Single-residue variants of a minibinder against a molybdenum cofactor assembly chaperone

The target is the nitrate reductase molybdenum cofactor assembly chaperone from Pseudomonadota.

Target sequence: MTTSEQETVERLMCWARLWSPLAEDADHDASWTHLELPGVFAALRNQFWNAFHVGNPQPRLPLLLHVLLQREGTSVREEMIRVAQYLELESSDKRLPPDHLAPVCEMLAMALDEDEAVLVDGLMERYLAPWLAKARAEADADLLPVLERFQQDLPH

Starting binder, 92 residues: MDLLKVLKRFKLPEVIYVEIDLPEGIKVYQAIIPKSIEQAAKQIEEILENFGISIKDAKVEYNKELNTISFITKDAKVTLVWPGLEELLEEQ

In silico complex, binder last:
């Protein structure tokens, strides 16, 4: 694994923390800074939370992959469980659904770290790239820098 | 069916996802960061009320592998993603 790939793995783990609703605000602030996102997380916190997690009347940009992609949820989640098992991710966070973008970023980081190129390509092509395309099309202007940085940090 | 009585059987997770499947593939989704089972039940009922959904007569299904509780009616399927569903049941 190259130094550039190590940086990608580290950034993906940081994205997993930022996408997680379970992280504290201080952790979100630190992740925001580490990812070199503009401004401070606190200034966008409510808009971020409303768009991705707890929207009113609903989140516009759901972080459950099957929801935004309008795919069958049981099938997607079973596939993510198999990916986690293949990667031997015993700590796969059962506090979040397996198709939540946070644990999916962890799986992607592990696949890249383990040099599983076919798995990396599959996760990107079937889930992350299509999710990003829909999210960018629907995001408010203030959230686009977040999605654009996420796209830049993903493996190609 | 009484949502609170269903939910009191389980340990409070750190996050709950409410997913609503409507006809024509329409999906509604919201996360809840619960403070108590009682608050969670109330917030879930408010979400359902906002979308005009009743689960009073729903069939309740559990999927322990996916950590879900599903409420199935003629008009909708409401799924709660409830992390830790399979392991930390409280005695009743």
């Amino acid at each position: 694994m190259t130094t550039s790939e190590q940086e990608t793995v580290e950034r993906l783990m940081c994205w997993a923390r930022l996408w997680s609703p379970l992280a504290e605000d201080a952790d979100h602030d630190a992740s925001w800074t580490h990812l070199e996102l503009p401004g401070v997380f606190a200034a966008l916190r409510n808009q971020f939370w409303n768009a991705f997690h707890v929207g009113n009347p609903q989140p516009r940009l759901p972080l459950l992959l099957h929801v935004l992609l309008q795919r069958e949820g049981t099938s997607v989640r079973e596939e993510m469980i198999r990916v986690a098992q293949y990667l031997e991710l015993e700590s796969s966070d059962k506090r979040l659904p397996p198709d939540h973008l946070a644990p999916v970023c962890e799986m992607l980081a592990m696949a890249l770290d383990e040099d599983e190129a076919v798995l990396v390509d599959g996760l990107m092509e079937r889930y992350l790239a299509p999710w990003l395309a829909k999210a960018r099309a629907e995001a408010d202007a203030d959230l686009l820098p977040v999605l654009e940085r996420f796209q830049q940090d993903l493996p190609h | 069916m009484d949502l609170l009585k269903v939910l009191k059987r389980f340990k409070l997770p750190e996050v709950i996802y409410v997913e609503i499947d409507l006809p024509e593939g329409i999906k509604v989704y919201q996360a809840i960061i619960p403070k108590s089972i009682e608050q969670a039940a109330k917030q879930i009922e408010e979400i359902l009320e906002n979308f005009g959904i009743s689960i009073k007569d729903a069939k309740v299904e559990y999927n322990k592998e996916l950590n879900t509780i599903s409420f199935i009616t003629k008009d909708a399927k409401v799924t709660l993603v409830w992390p830790g569903l399979e392991e930390l049941l409280e005695e009743q």

All structures and effects on binding described here are computational predictions, not measurements.

The first candidate carries V81Y, in strand 5 of the binder, and the swap greatly increases predicted affinity. Valine touches only target P97. Tyrosine lies against target L96, P97 and P98 and hydrogen-bonds to the backbone of K94 and L96, while binder E19 gains a hydrogen bond to target H66. A ring tipped with a hydroxyl probably suits this loop because it can cover the prolines and reach exposed backbone at once. This candidate becomes the incumbent.

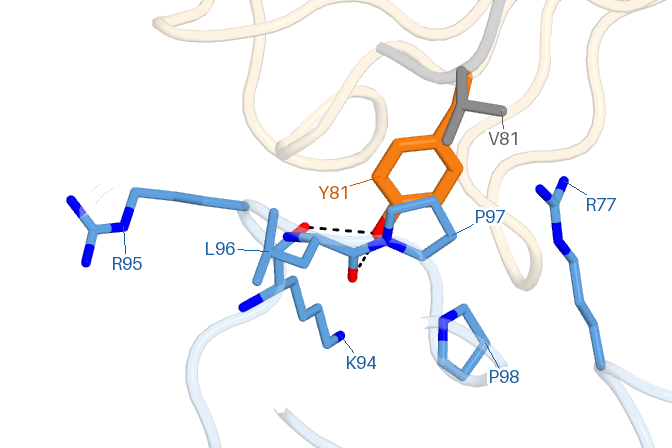
V81Y beside target K94 to P98, with the old side chain in gray, the new in orange and target residues in blue. Throughout, dashed lines are the polar contacts of just the one model drawn; the text follows the consensus of the predictions, so the two can differ.

With Y81L in place, predicted binding falls. Leucine contacts target R77 and P97 but gives up the backbone hydrogen bonds and the contacts with L96 and P98. Hydrophobic bulk alone seems an incomplete substitute for tyrosine, and the incumbent keeps Y81.

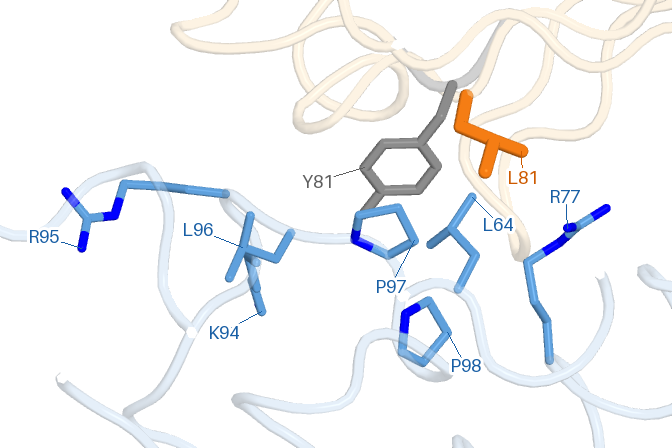
Y81L with target L64, R77 and K94 to P98.

For K27N, in strand 2, the computed change in binding is negligible. Lysine rests against target H66 and V67, whereas the shorter asparagine only grazes that area. A backbone hydrogen bond appears between binder A31 and target H53, so the lysine contacts may be either minor or compensated. The swap is not kept.

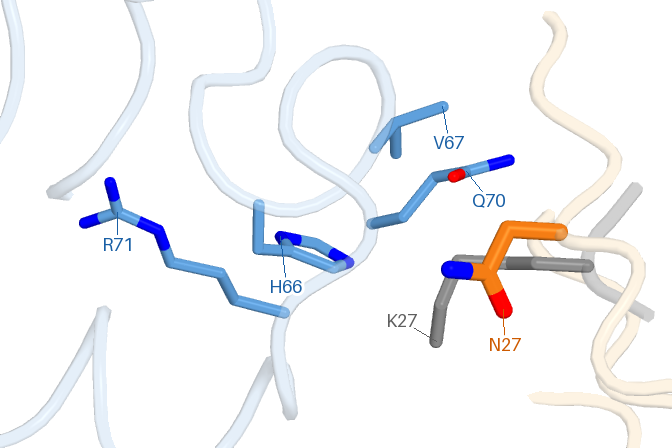
K27N with target H66, V67, Q70 and R71.

I33R, in a binder loop, is predicted to weaken binding. Isoleucine sits against target W49, while arginine leaves that ring and hydrogen-bonds to the backbone of target P21. The polar bond apparently does not repay the loss of nonpolar contact with tryptophan. The incumbent stands.

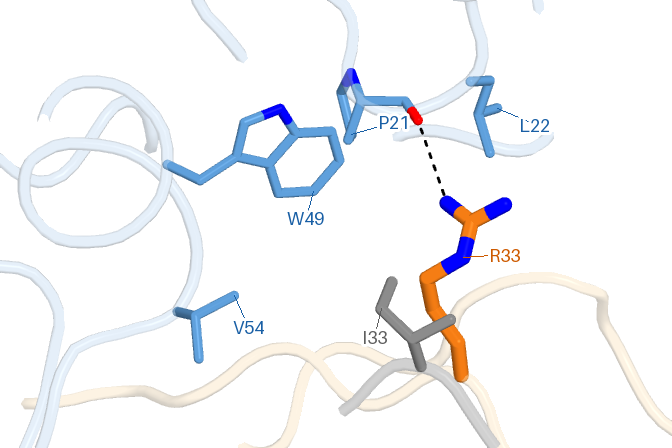
I33R with target P21, L22, W49 and V54.

Within strand 1 of the binder, Y17E sharply decreases modelled affinity. Tyrosine fits among target L64, L96, P97 and H100 and hydrogen-bonds to the histidine. Glutamate retains only the P97 contact. It probably leaves this largely nonpolar pocket underfilled and adds a charge that is costly to remove from water. Y17 stays.

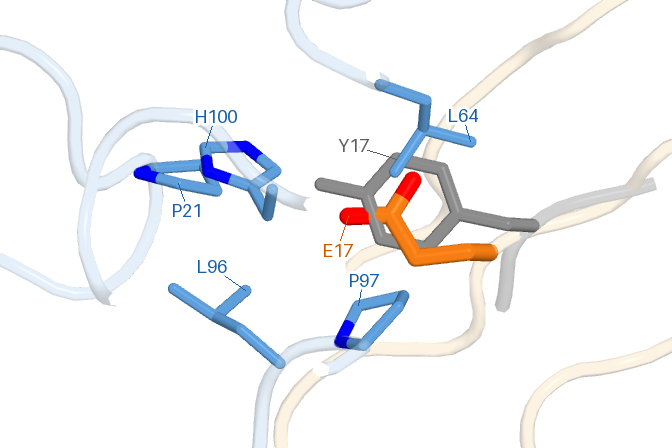
Y17E with target L64, L96, P97 and H100.

With Y29F in strand 2, predicted binding stays about level. Phenylalanine preserves the contacts with target P59, P62, L64 and V67, along with the hydrogen bond from its own backbone to target Q58. The tyrosine hydroxyl thus appears to add little on this hydrophobic patch. The incumbent is unchanged.

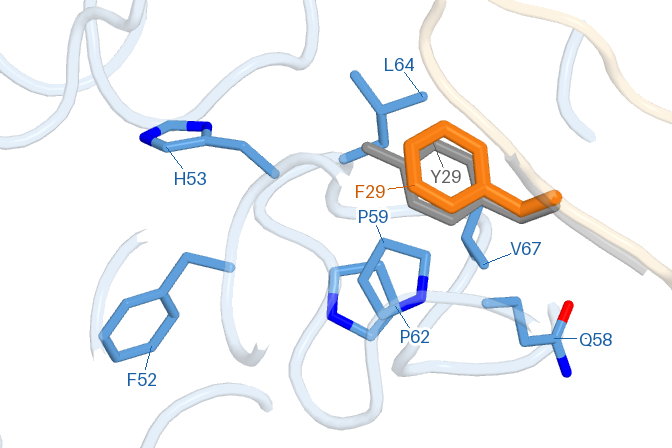
Y29F with target Q58, P59, P62, L64 and V67.

For Y17M, the computed result is a decrease in binding. Methionine touches target P97 but loses L64, L96 and H100, and binder Y81 loses contact with target P98. The penalty is smaller than with glutamate, which suggests that a nonpolar chain is better tolerated here but does not fill the pocket as the ring does. The swap is dropped.

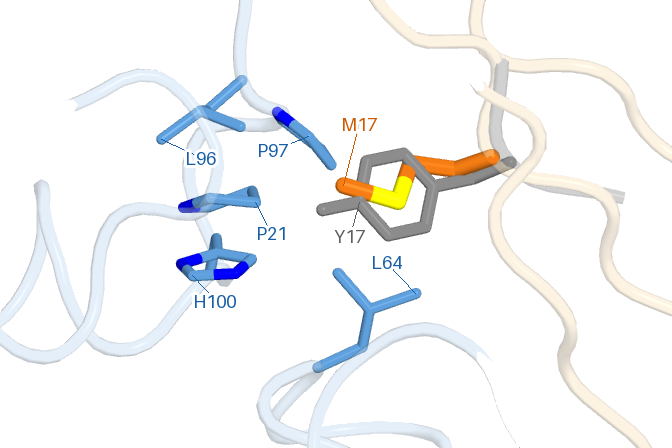
Y17M with target L64, L96, P97 and H100.

E19Q, in strand 1, is expected to weaken binding greatly. Glutamine keeps the hydrogen bond to target H66 but cannot form the salt bridge that glutamate makes with target R77. Binder Y29 also loses its hydrogen bond to target Q58 and its contact with V67. Because glutamate and glutamine are nearly the same size, the missing charge is the likeliest cause. E19 is retained.

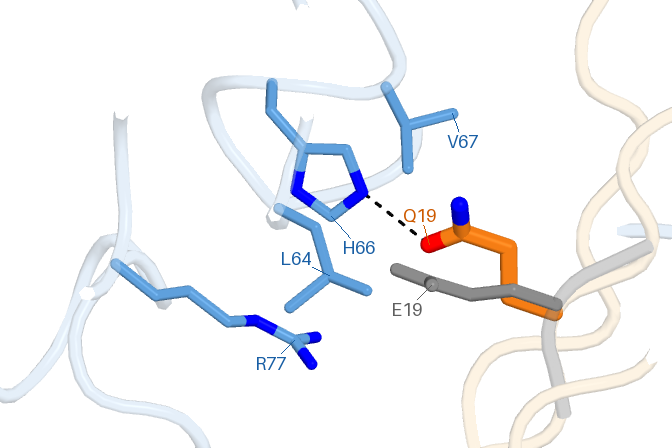
E19Q with target L64, H66, V67 and R77.

In a binder loop, V15I increases predicted affinity. Valine meets only target L22, whereas isoleucine, larger by one carbon, reaches both P21 and L22. The gain plausibly comes from covering more nonpolar surface with a similarly branched side chain. This candidate, carrying V81Y and V15I, becomes the incumbent.

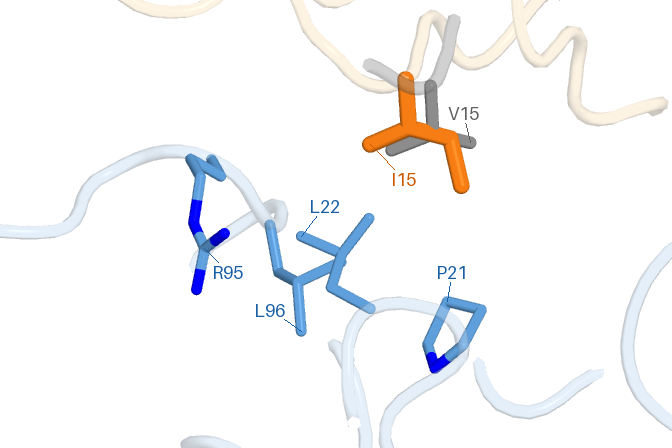
V15I with target P21, L22, R95 and L96.

With T68Q in strand 4, modelled binding remains much the same. Threonine scarcely reaches target R77, while glutamine hydrogen-bonds to it, and binder E65 gains a salt bridge with target R82. These additions bring no clear benefit, perhaps because they replace comparable interactions with water. The swap is not carried forward.

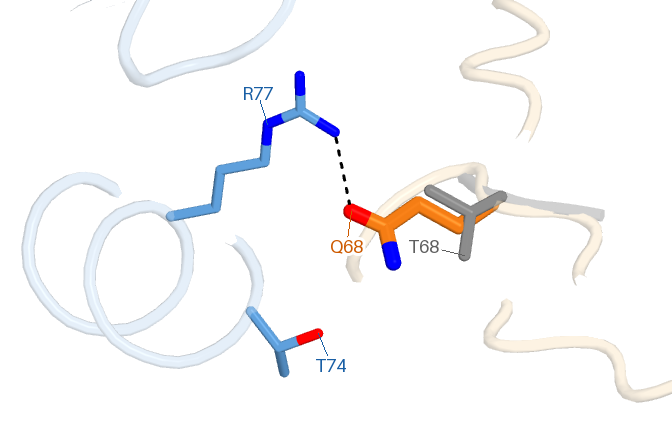
T68Q with target T74 and R77.

For Y17A, the prediction is a large drop in binding. Alanine makes only glancing contact with target L64 and P97 and loses L96 and H100, including the hydrogen bond. New contacts from binder K27 to target H66, Q70 and R71 do not make up the difference. Since alanine adds no charge, emptying the pocket seems enough to cause a severe loss. The incumbent stands.

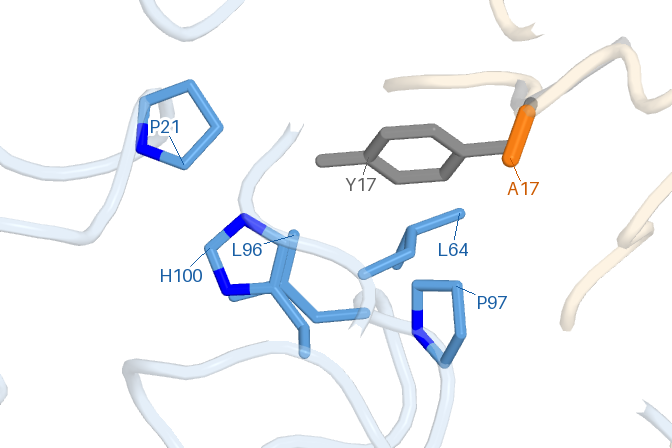
Y17A with target L64, L96, P97 and H100.

Y81R is predicted to weaken binding severely. The modelled arrangement is too uncertain for any contacts to be assigned to arginine. One possibility is that it forfeits the fit of tyrosine against target L96, P97 and P98 while bringing positive charge near target R77, K94 and R95. Y81 stays.

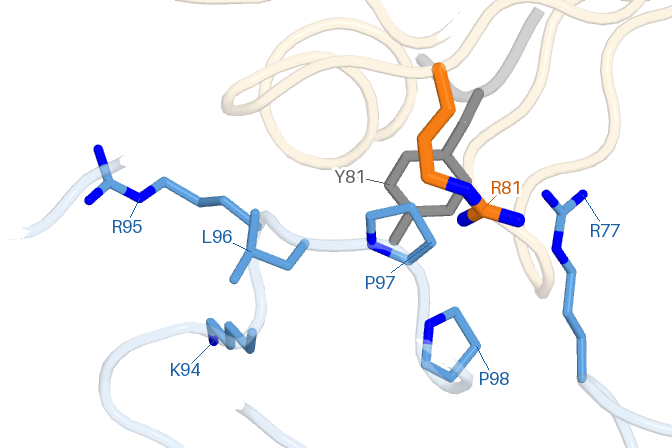
Y81R with target R77 and K94 to P98.

Within strand 2, V28H does not appreciably alter predicted affinity. Valine just brushes target Q58, whereas histidine lies against it and forms a hydrogen bond. Binder K27 also gains contacts with target Q70 and R71. As at binder position 68, an added polar contact appears to bring little net gain, and the incumbent keeps V28.

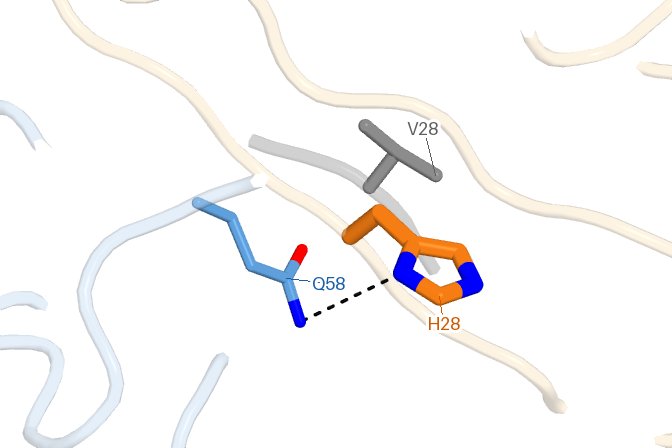
V28H with target Q58.

With Y81L introduced again, now alongside I15, computed binding falls. Leucine once more touches target R77 and P97 and lacks the hydrogen bonds to the backbone of K94 and L96. Binder Y17 loses target L96, and binder E86 loses a salt bridge with target K94. The preference for tyrosine holds in both backgrounds, and the swap is discarded.

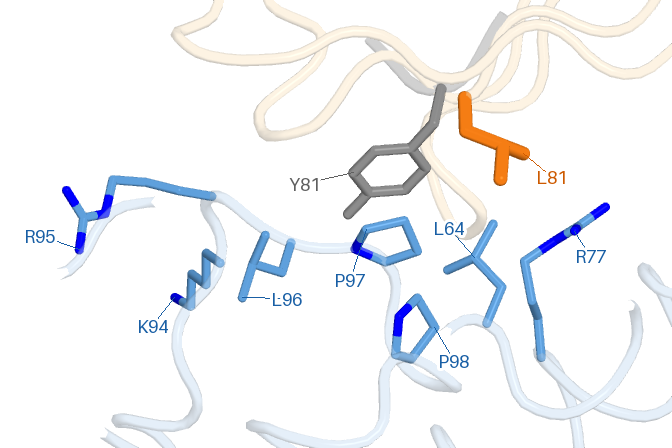
Y81L with target L64, R77 and the loop from K94 to P98.

For Y29M, the computed result is an increase in binding. In the incumbent, tyrosine contacts target P59, P62 and V67. Methionine keeps these and adds L64, although the backbone hydrogen bond to Q58 is lost. Binder E19 also gains contact with target L64, and binder K27 with target H66 and Q70. Both aromatic residues reach L64 in earlier models, so that contact alone is an unlikely explanation; a flexible nonpolar chain may simply conform better to the patch. This candidate becomes the incumbent.

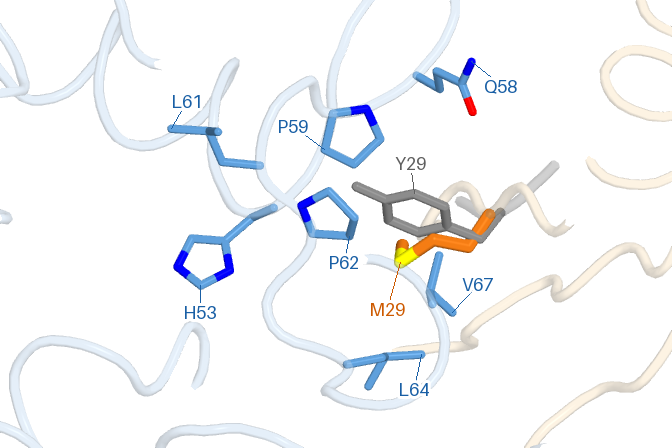
Y29M with target Q58, P59, P62, L64 and V67.

Y17F leaves predicted binding essentially as it is. Phenylalanine keeps the contacts with target L64, L96, P97 and H100 and loses only the hydrogen bond to H100. Set beside the losses with glutamate, methionine and alanine, this suggests that the ring matters much more than the hydroxyl. The incumbent keeps Y17.

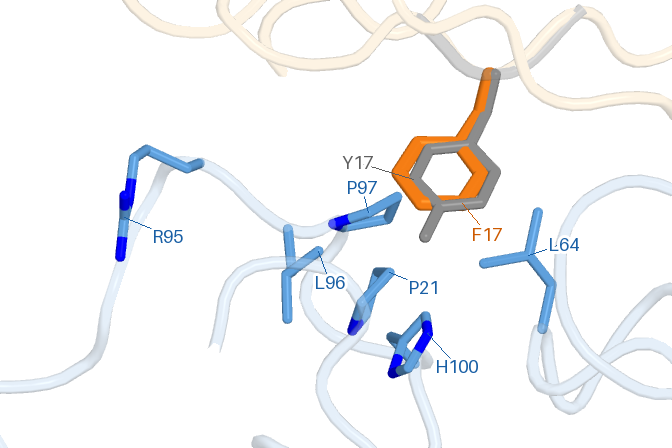
Y17F with target L64, L96, P97 and H100.

The best design overall combines V15I, Y29M and V81Y. It is predicted to bind far better than the start, and its interface is modelled with confidence.

Final binder: MDLLKVLKRFKLPEIIYVEIDLPEGIKVMQAIIPKSIEQAAKQIEEILENFGISIKDAKVEYNKELNTISFITKDAKVTLYWPGLEELLEEQ

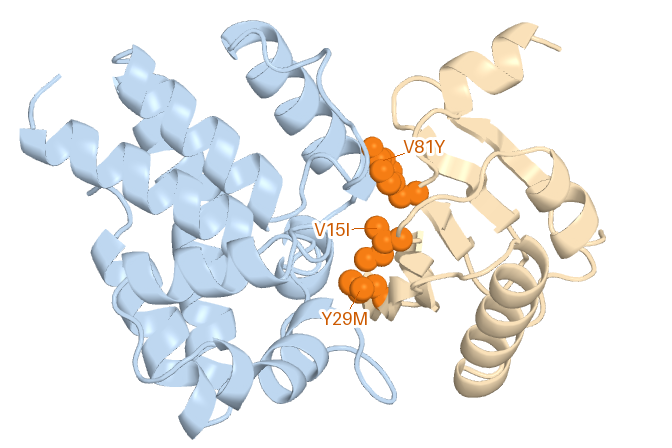
The final complex, with the target in pale blue, the binder in pale orange and the side chains changed by V15I, Y29M and V81Y as orange spheres.

Against this target, the predictions favor aromatic residues at binder positions 17 and 81, both in contact with target P97. Position 81 does best with tyrosine, which also hydrogen-bonds to the backbone of target K94 and L96. Position 17 accepts tyrosine or phenylalanine in the pocket lined by target L64, L96, P97 and H100. Binder position 19 favors a negative charge opposite target R77. Nonpolar side chains complete the interface, with binder I15 on target P21 and L22, binder M29 on target P59, P62, L64 and V67, and binder I33 on target W49.

The predictions disfavor the non-aromatic residues tried at binder positions 17 and 81, especially small or charged ones, as well as neutralizing E19 or placing arginine at 33. Polar swaps at binder positions 27, 28 and 68 make little predicted difference, even when they add hydrogen bonds.